Designing a minibinder against a DUF2490 domain-containing protein

The target is a DUF2490 domain-containing protein from Gloeobacterales.

Target sequence: MRWLWLTMVGVALAALPAQAQVQPGLVEDFQTWTRFGLRGRFAGTPHRWGVEVENRLRNGSREERQFLVRPFVTLGVSDRFSVNLGWAHFFTWPTQGNDIQVETRLFQDYIYTFPVERLSIGQRIRVEERWFEGASDVSLRVRYRLQFQHPLDAERRWLANLSDELFWNLNTPRNAPVGGYEQNRVIASIIHKLTPELSVEIGYQGNFNNRPAPRADQFDHDLLLYFTYDLAGR

Starting binder sequence: MDFEEFFDVLENGTKEEIYEFFARIHLKGVLPYLEKAKDLLEERLEKGESMPDKIMLRFIKIFIEIVEEELKR

Here is the predicted structure of the unmutated complex.
Amino acid sequence: MRWLWLTMVGVALAALPAQAQVQPGLVEDFQTWTRFGLRGRFAGTPHRWGVEVENRLRNGSREERQFLVRPFVTLGVSDRFSVNLGWAHFFTWPTQGNDIQVETRLFQDYIYTFPVERLSIGQRIRVEERWFEGASDVSLRVRYRLQFQHPLDAERRWLANLSDELFWNLNTPRNAPVGGYEQNRVIASIIHKLTPELSVEIGYQGNFNNRPAPRADQFDHDLLLYFTYDLAGR
Amino acid sequence: MDFEEFFDVLENGTKEEIYEFFARIHLKGVLPYLEKAKDLLEERLEKGESMPDKIMLRFIKIFIEIVEEELKR
């Protein structure tokens, strides 16, 4: 267990310098990502359900880029280990043309979280099966997230959050994302537990997108506005 | 949202009343997003059959009911 954790942290840290390299012709944008989450618990079990609805604005946050709905269940396996099983529909507005592009996605999360004093260290591996309209086959993607959370107050009503996530496409179906390194997302945010039910997260995400030629790579500066209402919190 | 009620709660509410008011505003904010999902899926289903779209629409309607019921409390 300890060795796997150290290995995964080492891989994530080793990847960060390569992701920060500035490239000529880099395109930048400012986006706003707004998410509402609803959560509940399956009574008498360690298992939970959730749904997220999220809107993403591009081009200086002036136009719609994506909208998604993402229901999932969380299986509590142990105090430190959980599994998400989820399903999503993504609606993407292209920069040219009027046809909304739709992706159906299934995902499996494997989440290991452990404390070091008051610091919470989380690792998530996500495996995704993605069906893009018009694609020749299912697209496969793996994501790895390292997350640090620390309380800012004694009552743990305010948390600082820092995370880094890497994305790899495992294949190259026709009319779908190209295989290989895809994205790196770094988040710095503050989480406030406003009531037993409501958590609010406001943050910044730096999102590097490795886009296949001839498109330039893209770096997005994202304002994150995330709200989660937990029915089991009361 | 009634801005007059919002400012009245901010000026005259207890800490608990203020927090509860904000919690209910955010819960209300989920409904437009869920309705958007519903409308997008219904529009797609008018154009053709899709089992994934039908199932997701069913989930969305359930989530709308859950939010509406919670708002009555």
């Amino acid at each position: 267990m300890r060795w796997l954790w150290l290995t995964m942290v080492g891989v994530a840290l080793a990847a960060l310098p390569a992701q920060a390299q500035v490239q000529p012709g880099l395109v930048e944008d400012f986006q706003t990502w707004t998410r509402f989450g609803l959560r509940g618990r399956f009574a008498g079990t360690p298992h939970r359900w959730g749904v997220e609805v999220e809107n993403r604005l591009r081009n200086g946050s002036r136009e719609e880029r994506q909208f998604l709905v993402r229901p999932f269940v969380t299986l509590g396996v142990s105090d430190r280990f959980s599994v998400n099983l989820g399903w999503a529909h993504f609606f993407t507005w292209p920069t040219q043309g009027n046809d909304i592009q739709v992706e159906t996605r299934l995902f499996q999360d494997y989440i290991y979280t452990f404390p070091v004093e008051r610091l919470s260290i989380g690792q998530r591996i996500r495996v995704e099966e993605r069906w893009f309209e018009g694609a020749s086959d299912v697209s496969l993607r793996v994501r790895y997230r390292l997350q640090f959370q620390h309380p800012l107050d004694a009552e743990r009503r305010w948390l600082a959050n820092l995370s880094d996530e890497l994305f790899w496409n495992l294949n190259t179906p026709r009319n779908a994302p190209v295989g290989g390194y895809e994205q790196n997302r770094v988040i710095a945010s503050i989480i406030h537990k406003l009531t037993p039910e409501l958590s609010v997260e406001i943050g910044y995400q730096g999102n590097f997108n490795n886009r296949p030629a001839p498109r330039a790579d893209q770096f997005d500066h994202d304002l994150l506005l995330y709200f989660t209402y937990d029915l089991a919190g009361r | 949202m009634d801005f007059e009620e919002f400012f009245d709660v901010l000026e005259n509410g207890t800490k608990e009343e203020i927090y509860e008011f904000f919690a209910r505003i955010h819960l209300k904010g989920v409904l437009p997003y869920l309705e958007k999902a519903k409308d997008l899926l219904e529009e797609r289903l008018e154009k053709g059959e899709s089992m994934p779209d039908k199932i997701m629409l069913r989930f969305i309607k359930i989530f709308i009911e859950i939010v509406e019921e919670e708002l009555k409390r």

All structures and binding outcomes here are computed predictions, not measurements.

The first design makes F63R and V67A in the binder's helix 3. Phe63 rests against the target's Trp49, Val51 and Pro71, while Val67 only grazes target Leu38. With these substitutions, binding would probably be severely compromised, and the starting binder remains the incumbent, the best design so far. No reliable complex emerges. Arginine is costly to bury among nonpolar side chains, which makes it the likelier culprit, although alanine may contribute.

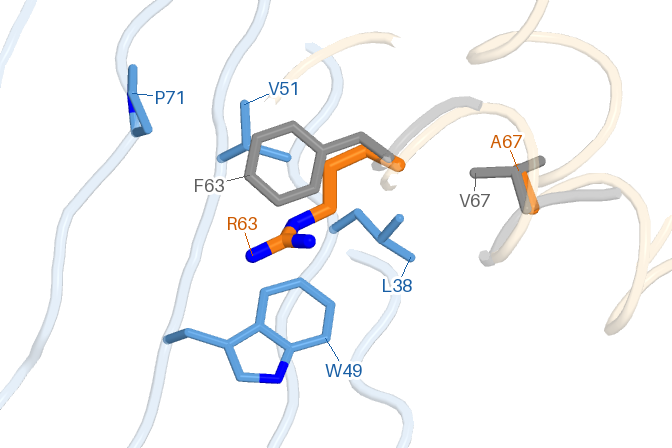
F63R and V67A near target Leu38, Trp49, Val51 and Pro71, with old side chains gray, new ones orange and target residues blue. The close-ups each come from a single predicted structure, whose polar contacts are dashed; a bond that most other predictions lack is treated as absent in the text.

The next design combines Y33F and G48R. Tyr33, in helix 2, lies across the target's Phe36, Val53, Asn55 and Phe67, and Gly48 sits in a loop with no lasting target contact. Swap these in and the binder is predicted to bind much like the incumbent, so neither is kept. Phe33 retains those partners and adds Thr34, while Arg48 finds none. Elsewhere, binder Arg73 gains contact with target Arg234 and binder Ala37 loses target Val69. The tyrosine hydroxyl appears dispensable.

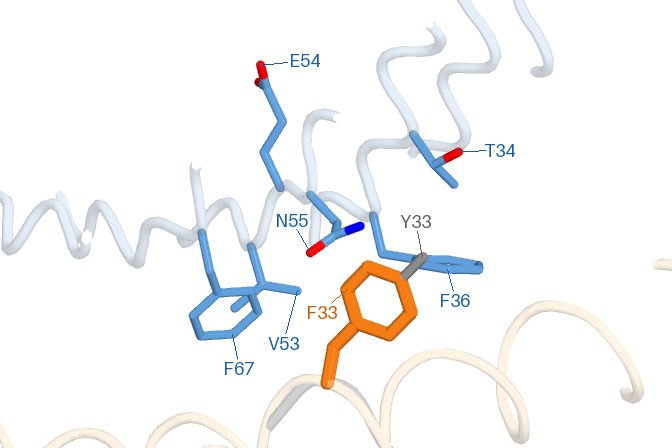
Y33F among target Thr34, Phe36, Val53, Asn55 and Phe67.

Now consider R44F with I60M. Arg44, in helix 2, touches target Val102 and forms a salt bridge with Glu133; Ile60, in helix 3, meets target Val69. Predicted affinity stands far below that of the incumbent, which stays. The model cannot place this binder with confidence. Phenylalanine cannot form the salt bridge, and flexible methionine may fit less snugly than isoleucine, so either could be responsible.

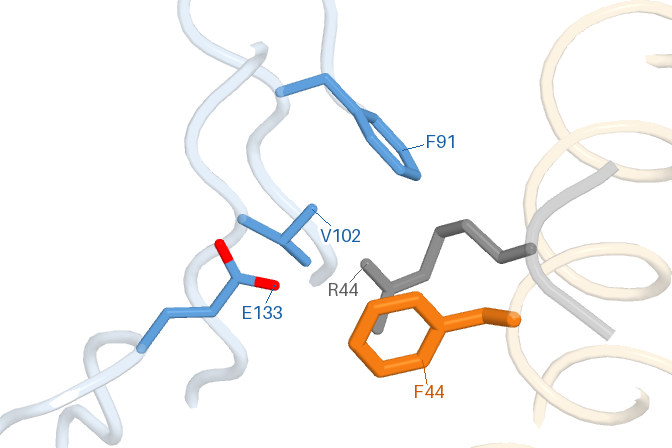
R44F beside target Phe91, Val102 and Glu133.

Another design pairs L40A with I66M. Leu40, in helix 2, contacts the target's Phe67 and Phe91, and Ile66, in helix 3, leans on target Trp49. If these were made, binding would probably suffer greatly, so both are dropped. No dependable pose is found. Alanine plausibly leaves a gap beside two aromatic rings, but its effect cannot be separated from methionine's.

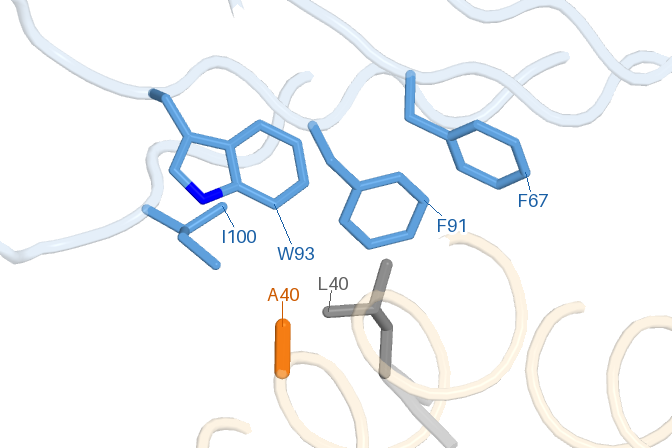
L40A near target Phe67, Phe91, Trp93 and Ile100.

L40A returns with I60P, altering the contacts with target Phe67 and Phe91 and with Val69, respectively. The binder ends up far weaker in prediction, and the incumbent holds. There is no trustworthy complex to inspect. Proline lacks the backbone amide hydrogen that a helix needs and may distort helix 3, so this design does not isolate the cost of losing Leu40 either.

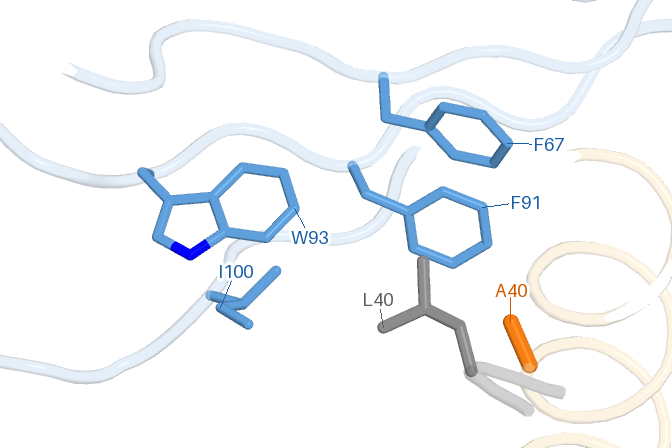
L40A, from its pairing with I60P, near target Phe67, Phe91, Trp93 and Ile100.

Next come H26M and V30A, a turn apart in helix 2. His26 sits against the target's Leu198 and Phe227, and Val30 against its Phe36. Computed affinity stands far above that of the incumbent, and this design takes its place. Both new residues keep the same partners, and binder Arg73 picks up target Arg234. Methionine probably suits these greasy neighbors better than polar histidine, while alanine favors a helix and may let it settle closer. The credit belongs to the pair.

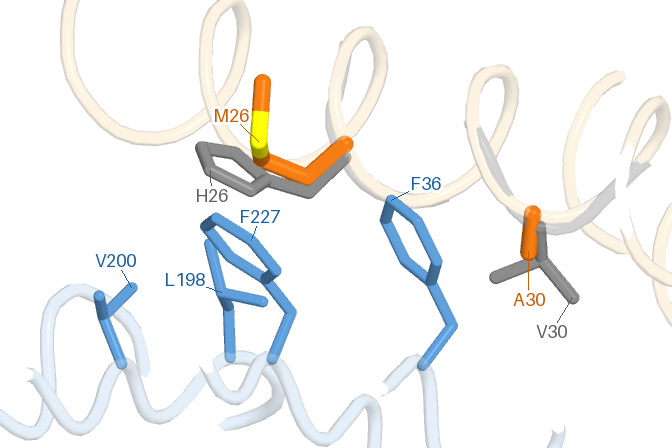
H26M and V30A with target Phe36, Leu198, Val200 and Phe227.

The following design makes E20Q and A23M in helix 2. Glu20 lies near the like-charged target Glu197, and Ala23 touches target Leu198. With both made, binding would probably be badly impaired, and neither is retained. The prediction gives no credible pose. Removing a repulsion ought to help, so one inference is that methionine is too bulky for the space alanine occupies.

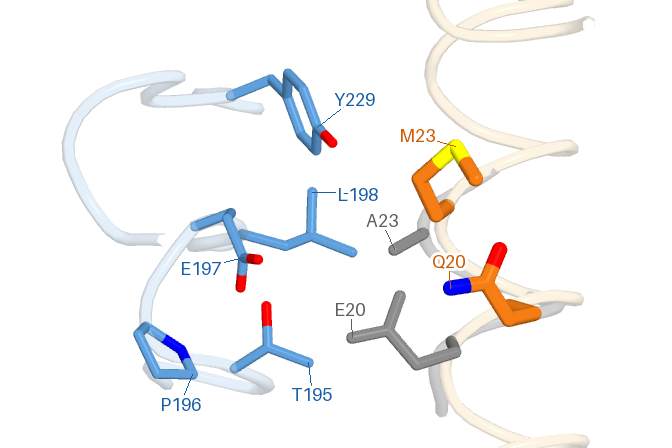
E20Q and A23M near target Thr195, Glu197, Leu198 and Tyr229.

Take G29V and R44K, also in helix 2. Gly29 just brushes target Phe36, while Arg44 contacts target Val102 and pairs with Glu133. Swap these in and the modelled binder ends up weaker, leaving the incumbent in place. Val29 now rests on target Phe36, and binder Leu41 gains target His89. Lys44 keeps Val102 but loses the salt bridge. Charge alone may be insufficient without arginine's reach and geometry, though valine could also carry a cost.

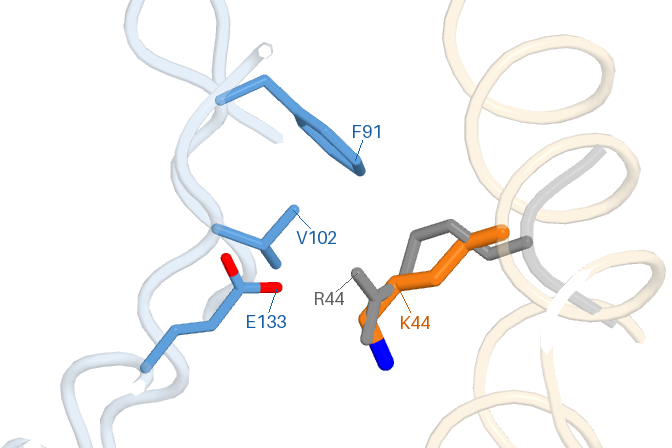
R44K beside target Phe91, Val102 and Glu133.

Y33F now appears with P52S. In the incumbent, Tyr33 touches the target's Phe36, Val53 and Asn55, and Pro52, in helix 3, skims its Trp87 and His89. Predicted affinity stands above that of the incumbent, so both substitutions are carried forward. Phe33 contacts Thr34, Val53 and Asn55, while Ser52 remains marginal, now also brushing target Thr104. The contacts do not clearly explain the gain. Y33F earlier belonged to a neutral pair, so serine or the changed background may matter.

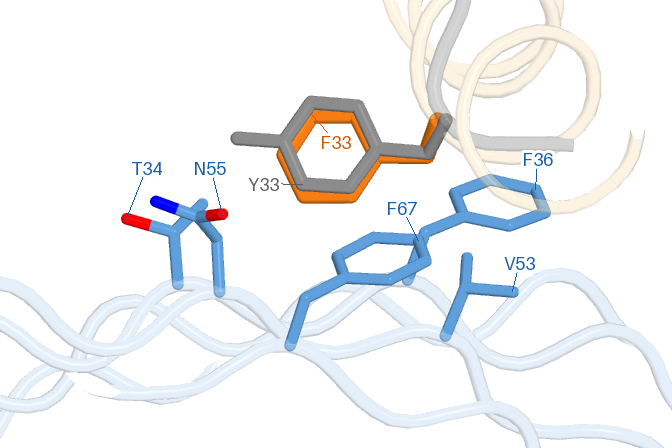
Y33F among target Thr34, Phe36, Val53, Asn55 and Phe67.

Another design makes K47R in helix 2 and G48R in the adjoining loop. Neither original residue has a consistent partner on the target. If these were made, binding would probably be essentially untouched, and the incumbent is kept. Neither arginine engages the target, which presumably explains the indifference.

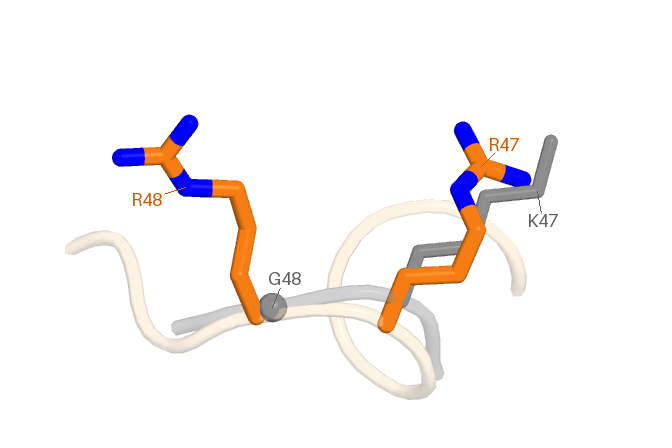
K47R and G48R, with no target residue close enough to draw.

G48R is then combined with M1S at the binder's amino terminus. Like Gly48, Met1 makes no stable target contact. The binder is expected to bind about as well as the incumbent, and the pair is set aside. The new side chains also stay clear of the target. Arg48 has now appeared in three neutral designs, suggesting a tolerant position.

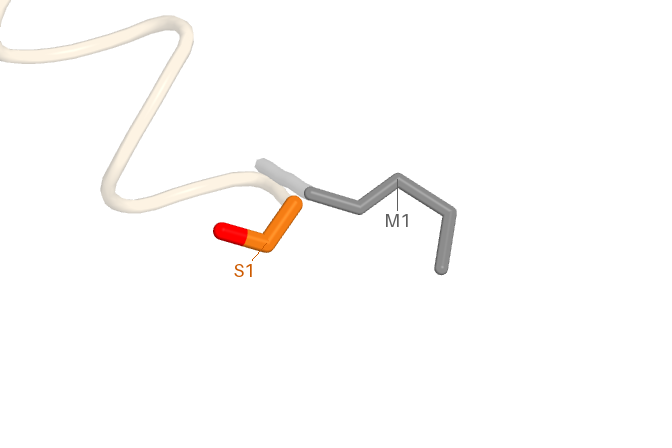
M1S, with no target residue close enough to draw.

Consider Y19K and K36F in helix 2. Tyr19 lies against target Leu194. Lys36 hydrogen-bonds to target Asn55, forms a salt bridge with Glu64 and touches Phe67. Computed affinity stands above that of the incumbent, and this design succeeds it. Lys19 still meets Leu194, presumably through its hydrocarbon stem. The binder's new Phe36 gives up both polar interactions, but keeps target Phe67 and adds Trp93. Aromatic contact may outweigh polar bonds that compete with water, though Y19K could share the credit.

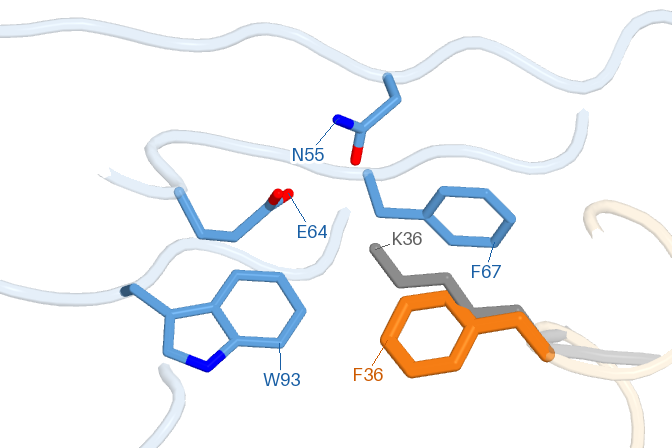
K36F with target Asn55, Glu64, Phe67 and Trp93.

The next substitutions are F22E and D53K. Phe22, in helix 2, contacts target Leu194, and Asp53, in helix 3, hydrogen-bonds to target His89. With these made, binding would probably be heavily compromised, so the incumbent stands. No convincing complex is obtained. Glutamate puts a charge against a leucine, and lysine cannot accept a hydrogen bond as aspartate can; either change might be enough.

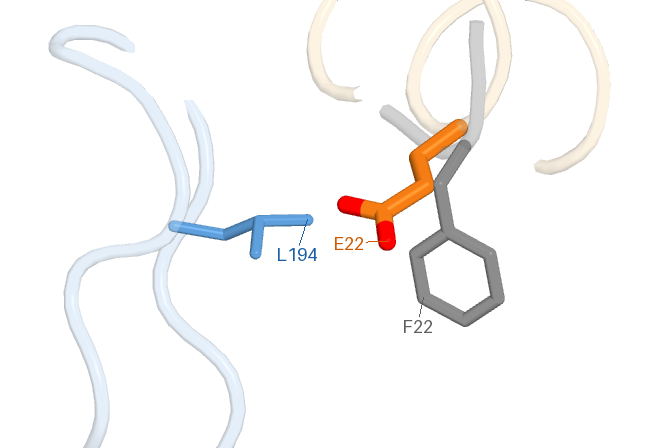
F22E near target Leu194, with the variant laid onto the earlier design's pose.

Now take L27R and L40I in helix 2. Leu27 rests against target Tyr229, and Leu40 against target Phe67 and Phe91. Swap these in and the binder ends up much weaker in prediction, so both are discarded. Its placement is uncertain. Arginine may disrupt a nonpolar contact, and isoleucine, which branches nearer the backbone, may not reproduce leucine's fit.

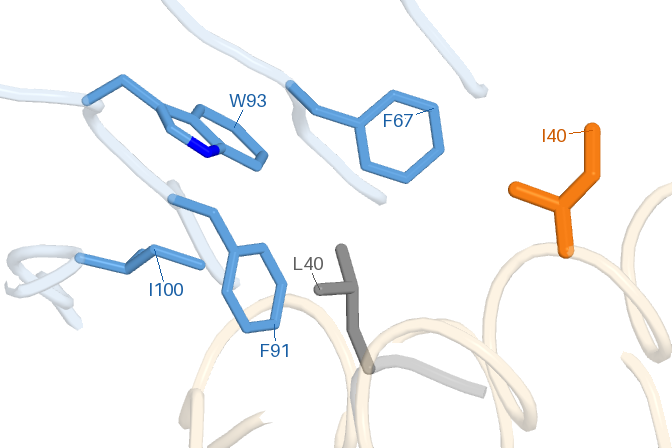
L40I near target Phe67, Phe91, Trp93 and Ile100, with the variant laid onto the earlier design's pose.

A further design joins L34F and L40Y in helix 2. Leu34 makes only glancing contact with target Val53, while Leu40 meets target Phe67 and Phe91. Predicted affinity stands below that of the incumbent, which is retained. Phe34 reaches target Val51 and Val53. Tyr40 keeps Phe91 and gains Ile100 but loses Phe67, and binder Arg44 loses target Phe91. The larger rings may unsettle a good fit despite making new contacts.

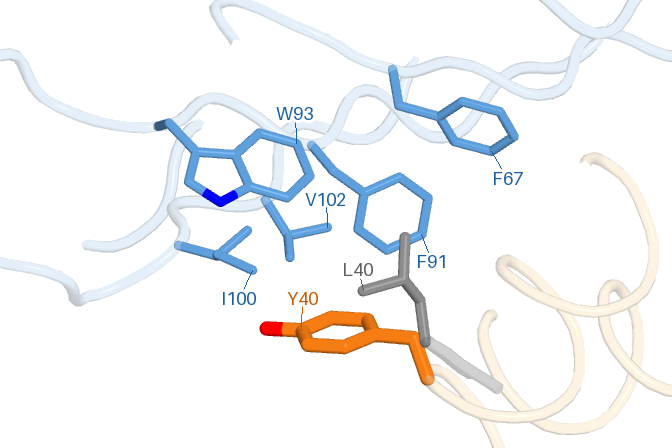
L40Y among target Phe67, Phe91, Trp93, Ile100 and Val102.

The best design overall carries Y19K, H26M, V30A, Y33F, K36F and P52S. It has a confidently modelled interface and is predicted to bind far better than the starting binder.

Final binder sequence: MDFEEFFDVLENGTKEEIKEFFARIMLKGALPFLEFAKDLLEERLEKGESMSDKIMLRFIKIFIEIVEEELKR

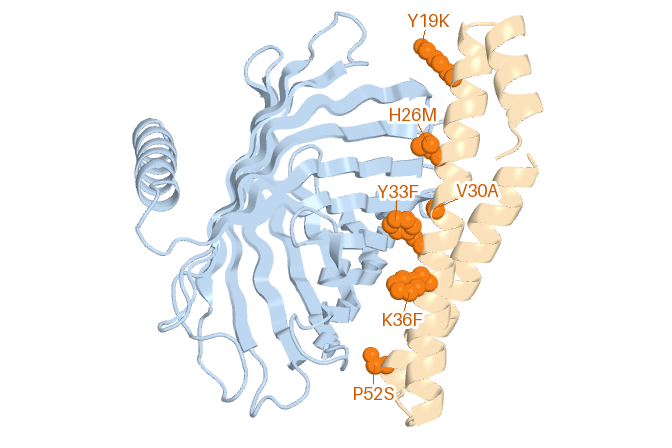
The final complex, with the target pale blue, the binder pale orange and side chains that differ from the start as orange spheres.

The predictions favor a largely nonpolar face on helices 2 and 3, laid across the target's strands. In helix 2, that means Phe22 against target Leu194, methionine at 26 against Leu198 and Phe227, Leu27 against Tyr229, and small residues at 23 and 30. Aromatic rings suit 33, over target Phe36 and Val53, and 36, beside target Phe67 and Trp93. Leucine is preferred at 40, since every design replacing it fares worse, though always with a second substitution.

In helix 3, the favored design keeps Met56 across target Val69, Pro71 and Trp87, Ile60 against Val69, and Phe63 and Ile66 against Trp49. Its polar anchors include Arg44 to target Glu133, Asp53 to His89, and Glu70 to Tyr229 and Arg234, though Met56 and Glu70 go untested. With the caution that all substitutions come in pairs, the predictions argue against charges at 22, 27 and 63, bulk at 23, proline at 60, and replacing Arg44 or Asp53. Positions 1, 47 and 48 appear to offer little.